User: The target is a response regulatory domain-containing protein from an unclassified Nitrospirota, possibly one domain of it: MLVAEDSLTGLKLIEKALADAGYETVTATDGEEADRKIRTEPLDAAIIDIVMPKKNGYQVCRELRKDPNYQYLPIIFISSKNEASDRIWGLRQGANEYLVKPFQMTDLVNTLRKYIPIS

The starting design is a 78-residue minibinder: SLSKEEKIEIKFKEMEEFMEIDDKIDSEESNKLIDEYQDLLDTFVEKPLSPEEQKKVIEKLKKVKEKLLKLLKEYEQQ

In silico complex, binder last:
């Protein structure tokens, strides 16, 4: 799966938690890199930080959902934006889930398992 | 005076319009304007603003939108 996060510390923490849960990860540190890797890598899901350089997570999700090839790709937003309207707006862009930072890594893994069980 | 729910609906309408314009541009410059517009709309919804502060936020929103429309015009000329 792809993990897009501009904080290297945050990215490493998420990457570690997903690896411990048995998921393989591809990483990106900005929205243009995330968009490119989602479209070029064989991915089962994407975890996308909303606040990122070059292209924010809402834009990445919105653009992916216009492409029929990515209409059903599971997308989980992560964000320090914690207002109810931020969550609603994120889901309206086509994301499946929205997790507010700080979140427990077990919550992230459990959310992913709704969409990508480990066989 | 506007309720928080009414401000949220304004935010959603304005963000949708802004992103529809950017669908025609999709540049690093327009992406920065989107971030700026969203931050201003968040301020409009989330903070208890005096009438003077609200006027200033609305003026800033207008200027950012003018920049996006100017960028669109430049993009369509190429």
């Amino acid at each position: 799966m792809l993990v897009a996060e501009d904080s290297l510390t945050g990215l490493k923490l998420i990457e570690k938690a997903l690896a411990d849960a048995g998921y393989e990860t591809v990483t990106a540190t900005d929205g243009e890199e995330a968009d490119r890797k989602i479209r070029t890598e064989p991915l089962d899901a994407a975890i996308i930080d909303i606040v990122m350089p070059k292209k924010n997570g809402y834009q990445v999700c919105r653009e992916l959902r216009k492409d029929p090839n990515y209409q059903y790709l599971p997308i989980i937003f992560i964000s320090s934006k914690n207002e109810a309207s931020d969550r609603i707006w994120g889901l309206r862009q086509g994301a499946n889930e929205y997790l507010v930072k700080p979140f427990q890594m077990t919550d992230l893994v459990n959310t992913l398992r709704k969409y990508i069980p480990i066989s | 005076s506007l309720s928080k729910e009414e401000k949220i609906e304004i935010k959603f309408k304005e963000m949708e319009e802004f992103m529809e314009i950017d669908d025609k541009i999709d540049s690093e410059e327009s992406n920065k304007l989107i971030d700026e517009y969203q931050d201003l709309l968040d301020t409009f919804v989330e903070k208890p603003l005096s009438p003077e502060e609200q006027k200033k936020v609305i003026e800033k929103l207008k200027k950012v939108k003018e920049k996006l429309l100017k960028l669109l015009k430049e993009y369509e000329q190429q």

Where is the site?

Model: It spans target helix residues including Y58, Q59, R62, S85, D86 and W89, plus loops around I50 to N56 and K81 to E83. Every structure here is computed, and each verdict on binding comes from a prediction, not a measurement.

User: What does the binder mutation N31D do?

Model: The modelled interface deteriorates. N31, in helix 2, hydrogen-bonds to target Q59 and the backbone of K54, whereas D31 yields no reliable pose. Aspartate lacks the amide's hydrogen-bond donor, which may matter here.

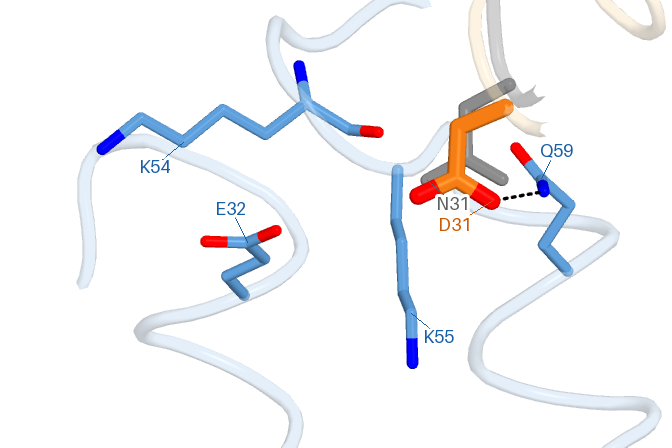
N31D near target K54 and Q59, with the old side chain gray, the new one orange and target residues blue. Here and below, any dashes link polar atoms that lie close in one sampled model; the text counts only contacts that most of the models share.

User: And K11L, in helix 1?

Model: It underperforms in silico. K11 hydrogen-bonds to target S85 and forms a salt bridge with D86. Leucine can do neither, and its placement is uncertain.

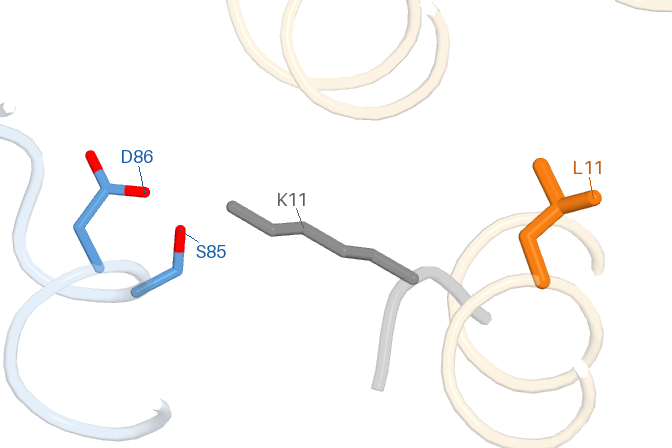
K11L laid onto the earlier pose, beside target S85 and D86.

User: What about K11R?

Model: This also underperforms the start, with no dependable pose. Arginine keeps the charge, so lysine's size and geometry probably also count near target S85 and D86.

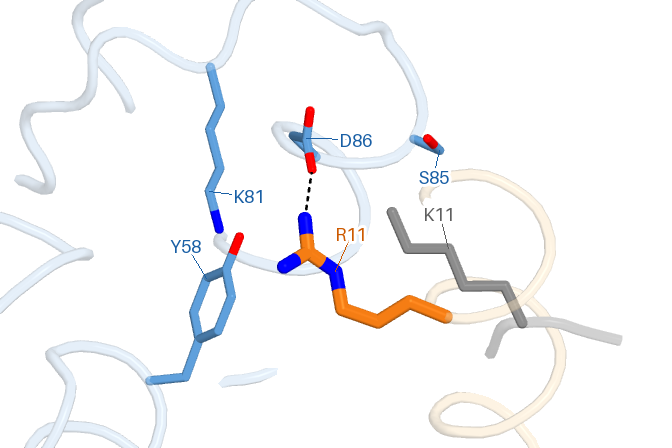
K11R with target Y58, K81, S85 and D86.

User: How do F12Y, N31T and D35Q fare together?

Model: The modelled interface deteriorates. Binder F12 lies against target S85, I88, W89 and R92, and D35 hydrogen-bonds to N56. The candidate adds a hydroxyl at 12, shortens 31 and neutralizes 35, but has no trustworthy pose, and blame cannot be assigned.

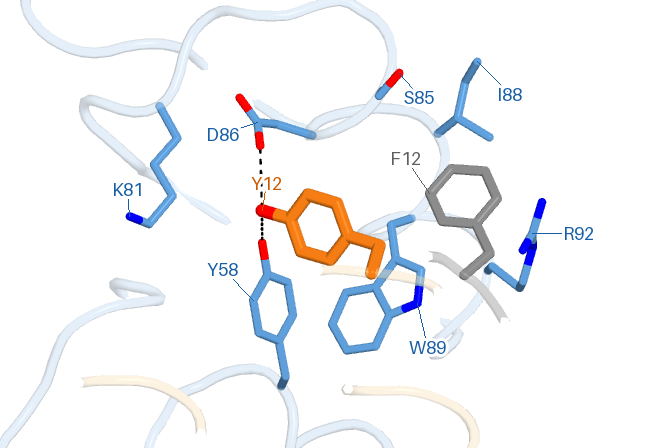
F12Y with target S85, I88, W89 and R92.

User: And F12G alone?

Model: In silico, it underperforms and cannot be placed confidently. Glycine removes the side chain covering target I88 and W89, and may also loosen helix 1.

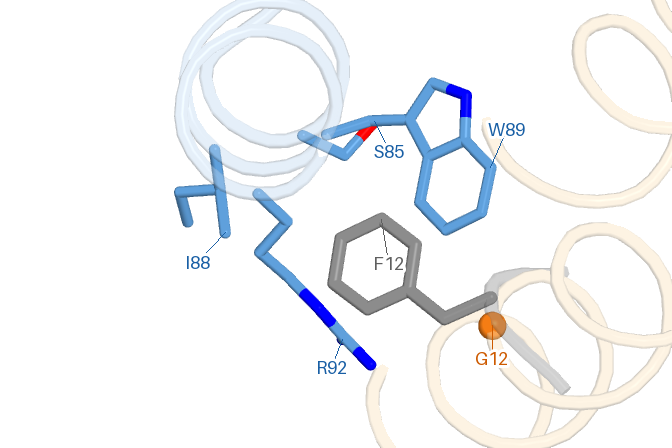
F12G laid onto the earlier pose, facing target S85, I88, W89 and R92.

User: What comes of K11Y, Q38N and E46Y?

Model: The modelled interface deteriorates, leaving the start as the working design. Binder Q38 only grazes target N56, Y58 and K81, while E46 sits near the like charges of E83 and D86. Losing K11's salt bridge could outweigh any relief from repulsion, but no clear pose emerges and the effects are inseparable.

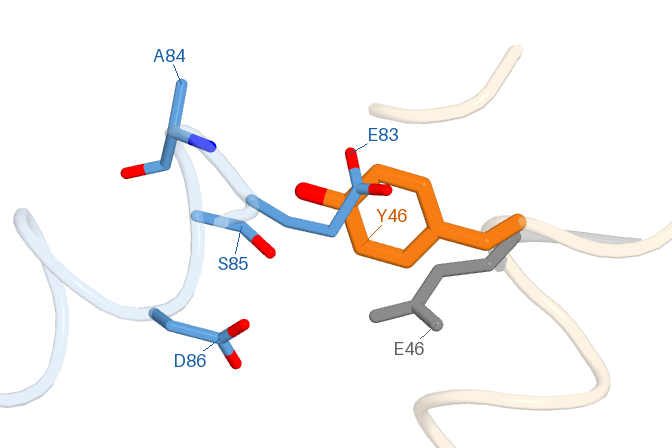
E46Y laid onto the earlier pose, near target E83 and D86.

User: What does F12M do?

Model: The modelled interface improves greatly, making this the working design. M12 touches the same target residues as F12, but the pose shifts. Binder K11 now packs against S85, M19 reaches Y58 and D22 hydrogen-bonds to N56, while K4, D23 and D26 lose salt bridges to target E83, K66 and K55, respectively. Flexible methionine may let the helix settle where a rigid ring cannot.

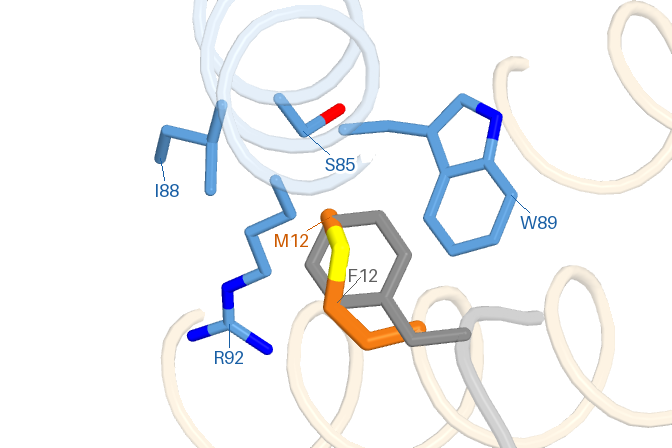
F12M against target S85, I88, W89 and R92.

User: How does N31W compare with that?

Model: It underperforms badly in silico. In the shifted pose, N31 hydrogen-bonds to target N56 and the M52 backbone, while W31 merely rests on N56. Binder Q38 gains packing on Y58, but D22 and I25 lose hydrogen bonds. A small amide seems to fit this polar spot better.

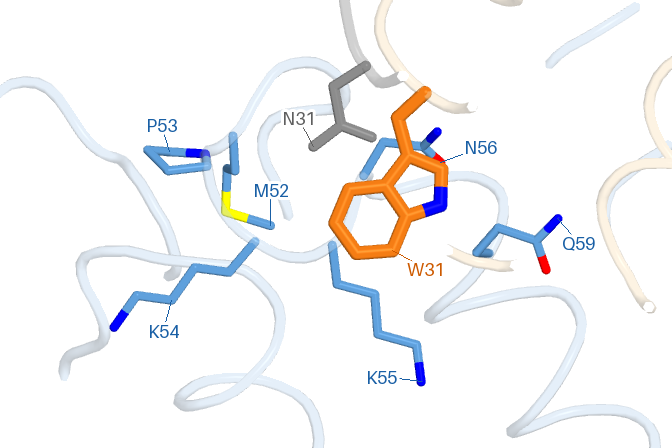
N31W with target M52, N56 and Q59.

User: And M19I, in helix 1?

Model: The modelled interface deteriorates sharply. M19 spans target Y58, Q59, R62 and W89, but I19 reaches only R62 and W89. Binder I25 and I34 also lose contacts. The shorter, branched side chain probably fills this space less well.

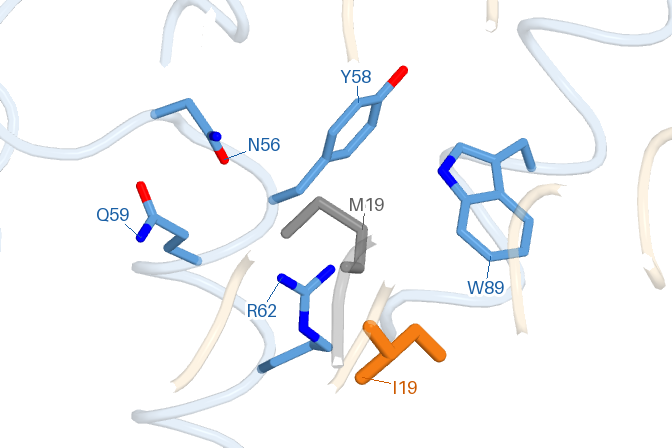
M19I among target Y58, Q59, R62 and W89.

User: What about I25R, in the loop after helix 1?

Model: This candidate heavily underperforms in silico, with no credible pose. I25 hydrogen-bonds to target Q59 through its backbone, which arginine shares, so the contacts do not explain the result.

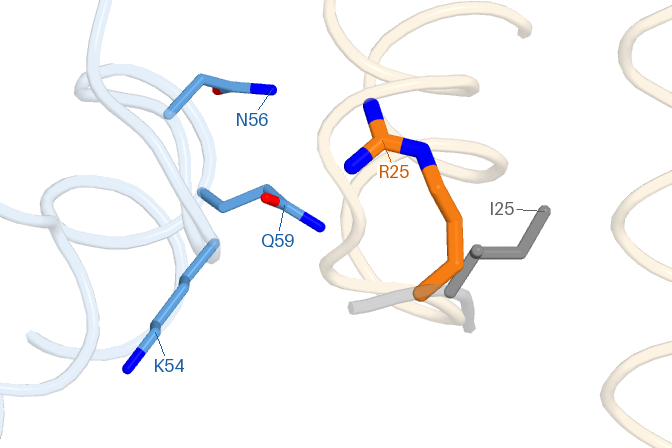
I25R laid onto the earlier pose, near target K54, N56 and Q59.

User: And E46R, in helix 2?

Model: The modelled interface deteriorates severely. E46 packs against target E83 despite their like charges, so arginine looks attractive on paper. Yet no reliable pose results, and charge pairing does not account for that.

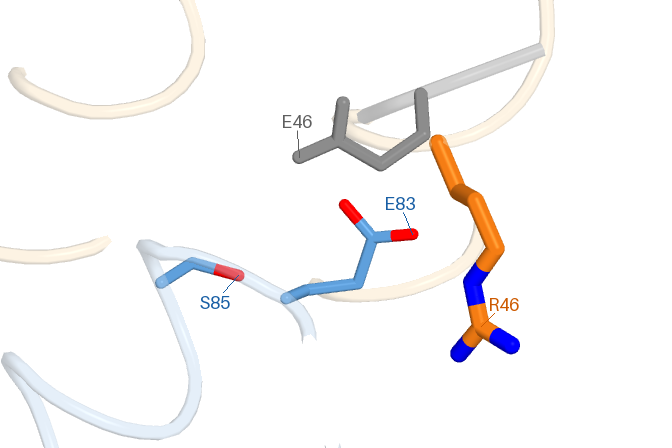
E46R beside target E83 and S85.

User: How do E16L, I34V and E46D do?

Model: Together they underperform by a wide margin in silico, and the placement is uncertain. Binder E16 pairs with target R62 and touches W89, while I34 packs on Y58. Leucine cannot keep the salt bridge and the other mutations shorten side chains, so any could contribute.

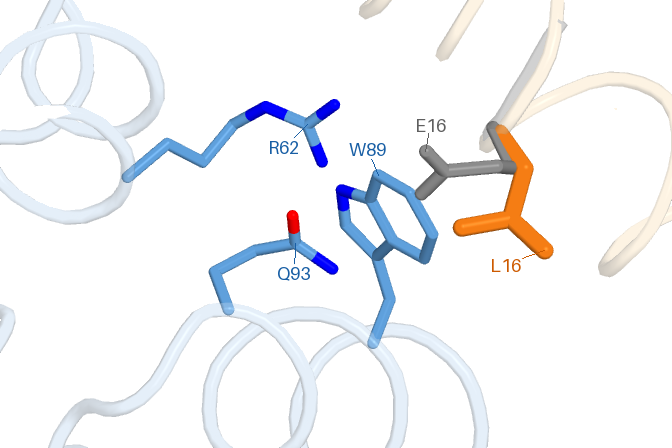
E16L laid onto the earlier pose, with target R62, W89 and Q93.

User: What about E20D, E28W and L72Y?

Model: This candidate outperforms the working design in silico and replaces it. E20 hardly reaches target R62, whereas D20 forms a salt bridge. In the binder's loop, E28 touches only target P53, while the broad W28 ring covers V51, M52 and P53. Binder D26 gains a hydrogen bond to Q59. Position 72, in helix 3, has no steady target contact before or after. The new contacts plausibly help, but no mutation is isolated.

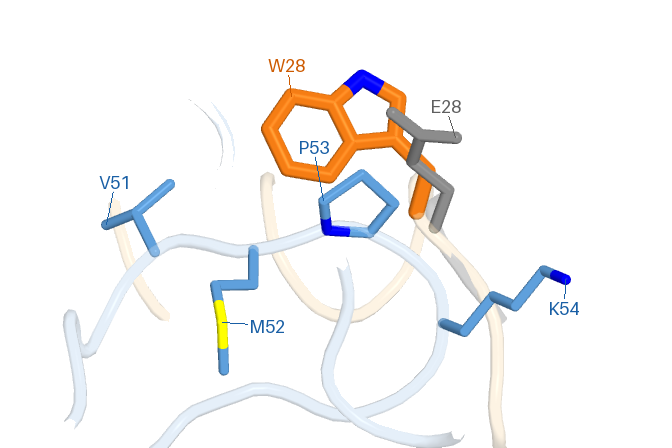
E28W against target V51, M52, P53 and K54.

User: And M15Y, E16T and I34E?

Model: The modelled interface deteriorates greatly, with no convincing pose. The mutations enlarge binder M15 against target W89, remove E16's salt bridge to R62, and put a charge where I34 meets Y58. Each is a possible cause.

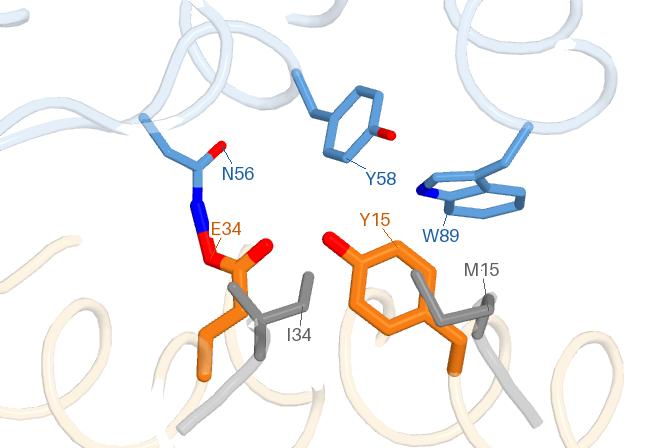
I34E and M15Y with target N56, Y58 and W89.

User: What happens with M12F, D35N and E46N?

Model: They fall far short, underperforming in silico without a dependable pose. Restoring phenylalanine undoes the earlier favorable change against target I88 and W89. However, D35 also gives up the charge that now pairs with target K81, and E46 changes beside E83, so the cause is unresolved.

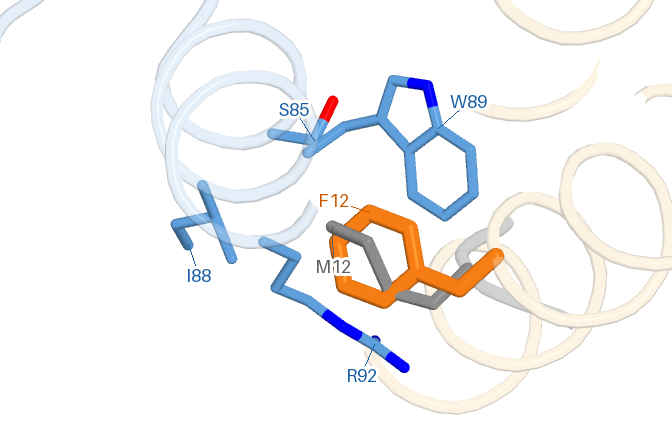
M12F facing target S85, I88, W89 and R92.

User: And D35W?

Model: The modelled interface improves, and the mutation is kept. D35 has a salt bridge and a backbone hydrogen bond with target K81; W35 instead packs against I50, V51, N56, Y58 and K81. Binder D22 switches from N56 to Q59, D23 regains K66 and W28 reaches K54, though M19 loses Y58 and Q59. Covering this partly hydrophobic patch seems worth more than the charge pair.

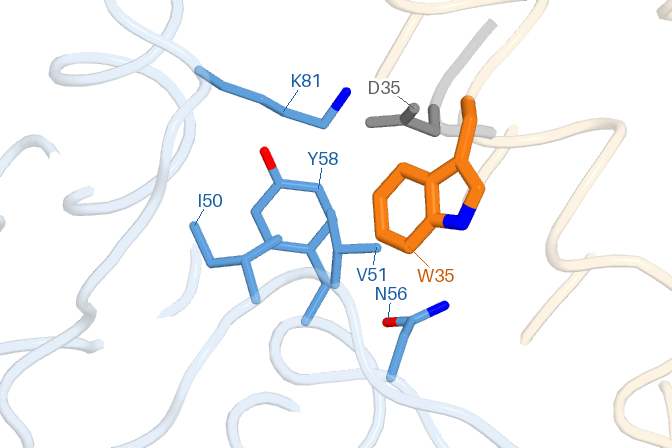
D35W against target I50, V51, N56, Y58 and K81.

User: Which design comes out best overall?

Model: The one carrying F12M, E20D, E28W, D35W and L72Y, which far outperforms the start in silico and has a confidently predicted interface: SLSKEEKIEIKMKEMEEFMDIDDKIDSWESNKLIWEYQDLLDTFVEKPLSPEEQKKVIEKLKKVKEKLLKLYKEYEQQ

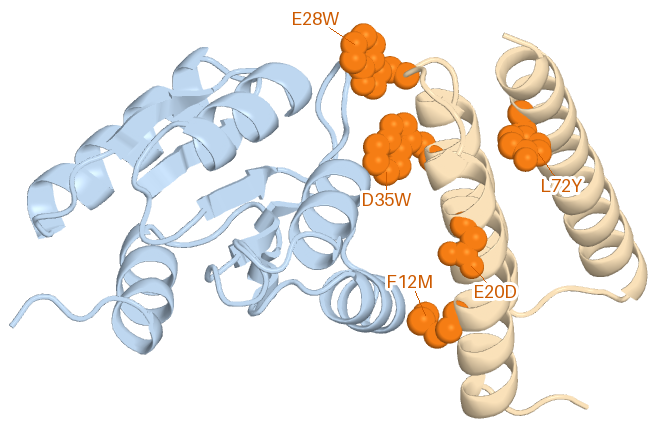
The final complex, with the target pale blue, the binder pale orange and side chains that differ from the start as orange spheres.

User: So what does this target want from a binder?

Model: The predictions favor flexible hydrophobic side chains around target W89, supplied by binder M12, M15 and M19, and a large aromatic at 35 against target I50, V51 and Y58. Binder W28 ends up on target E32, K54 and K55, though its own contribution is untested.

Around this packing, they favor lysine at 11 for target S85 and D86, asparagine at 31 for N56 and the K54 backbone, and acidic residues at 16, 20 and 23 facing R62, with 23 also reaching K66. Binder Q38 hydrogen-bonds to target Y58 and D86, and D39 pairs with K81.

They disfavor phenylalanine or glycine at 12, isoleucine at 19, arginine at 25, and the tested replacements for K11 and N31. Binder E46 remains beside target E83, yet every candidate changing it underperforms in silico, so an apparent charge clash is not by itself a reason to mutate.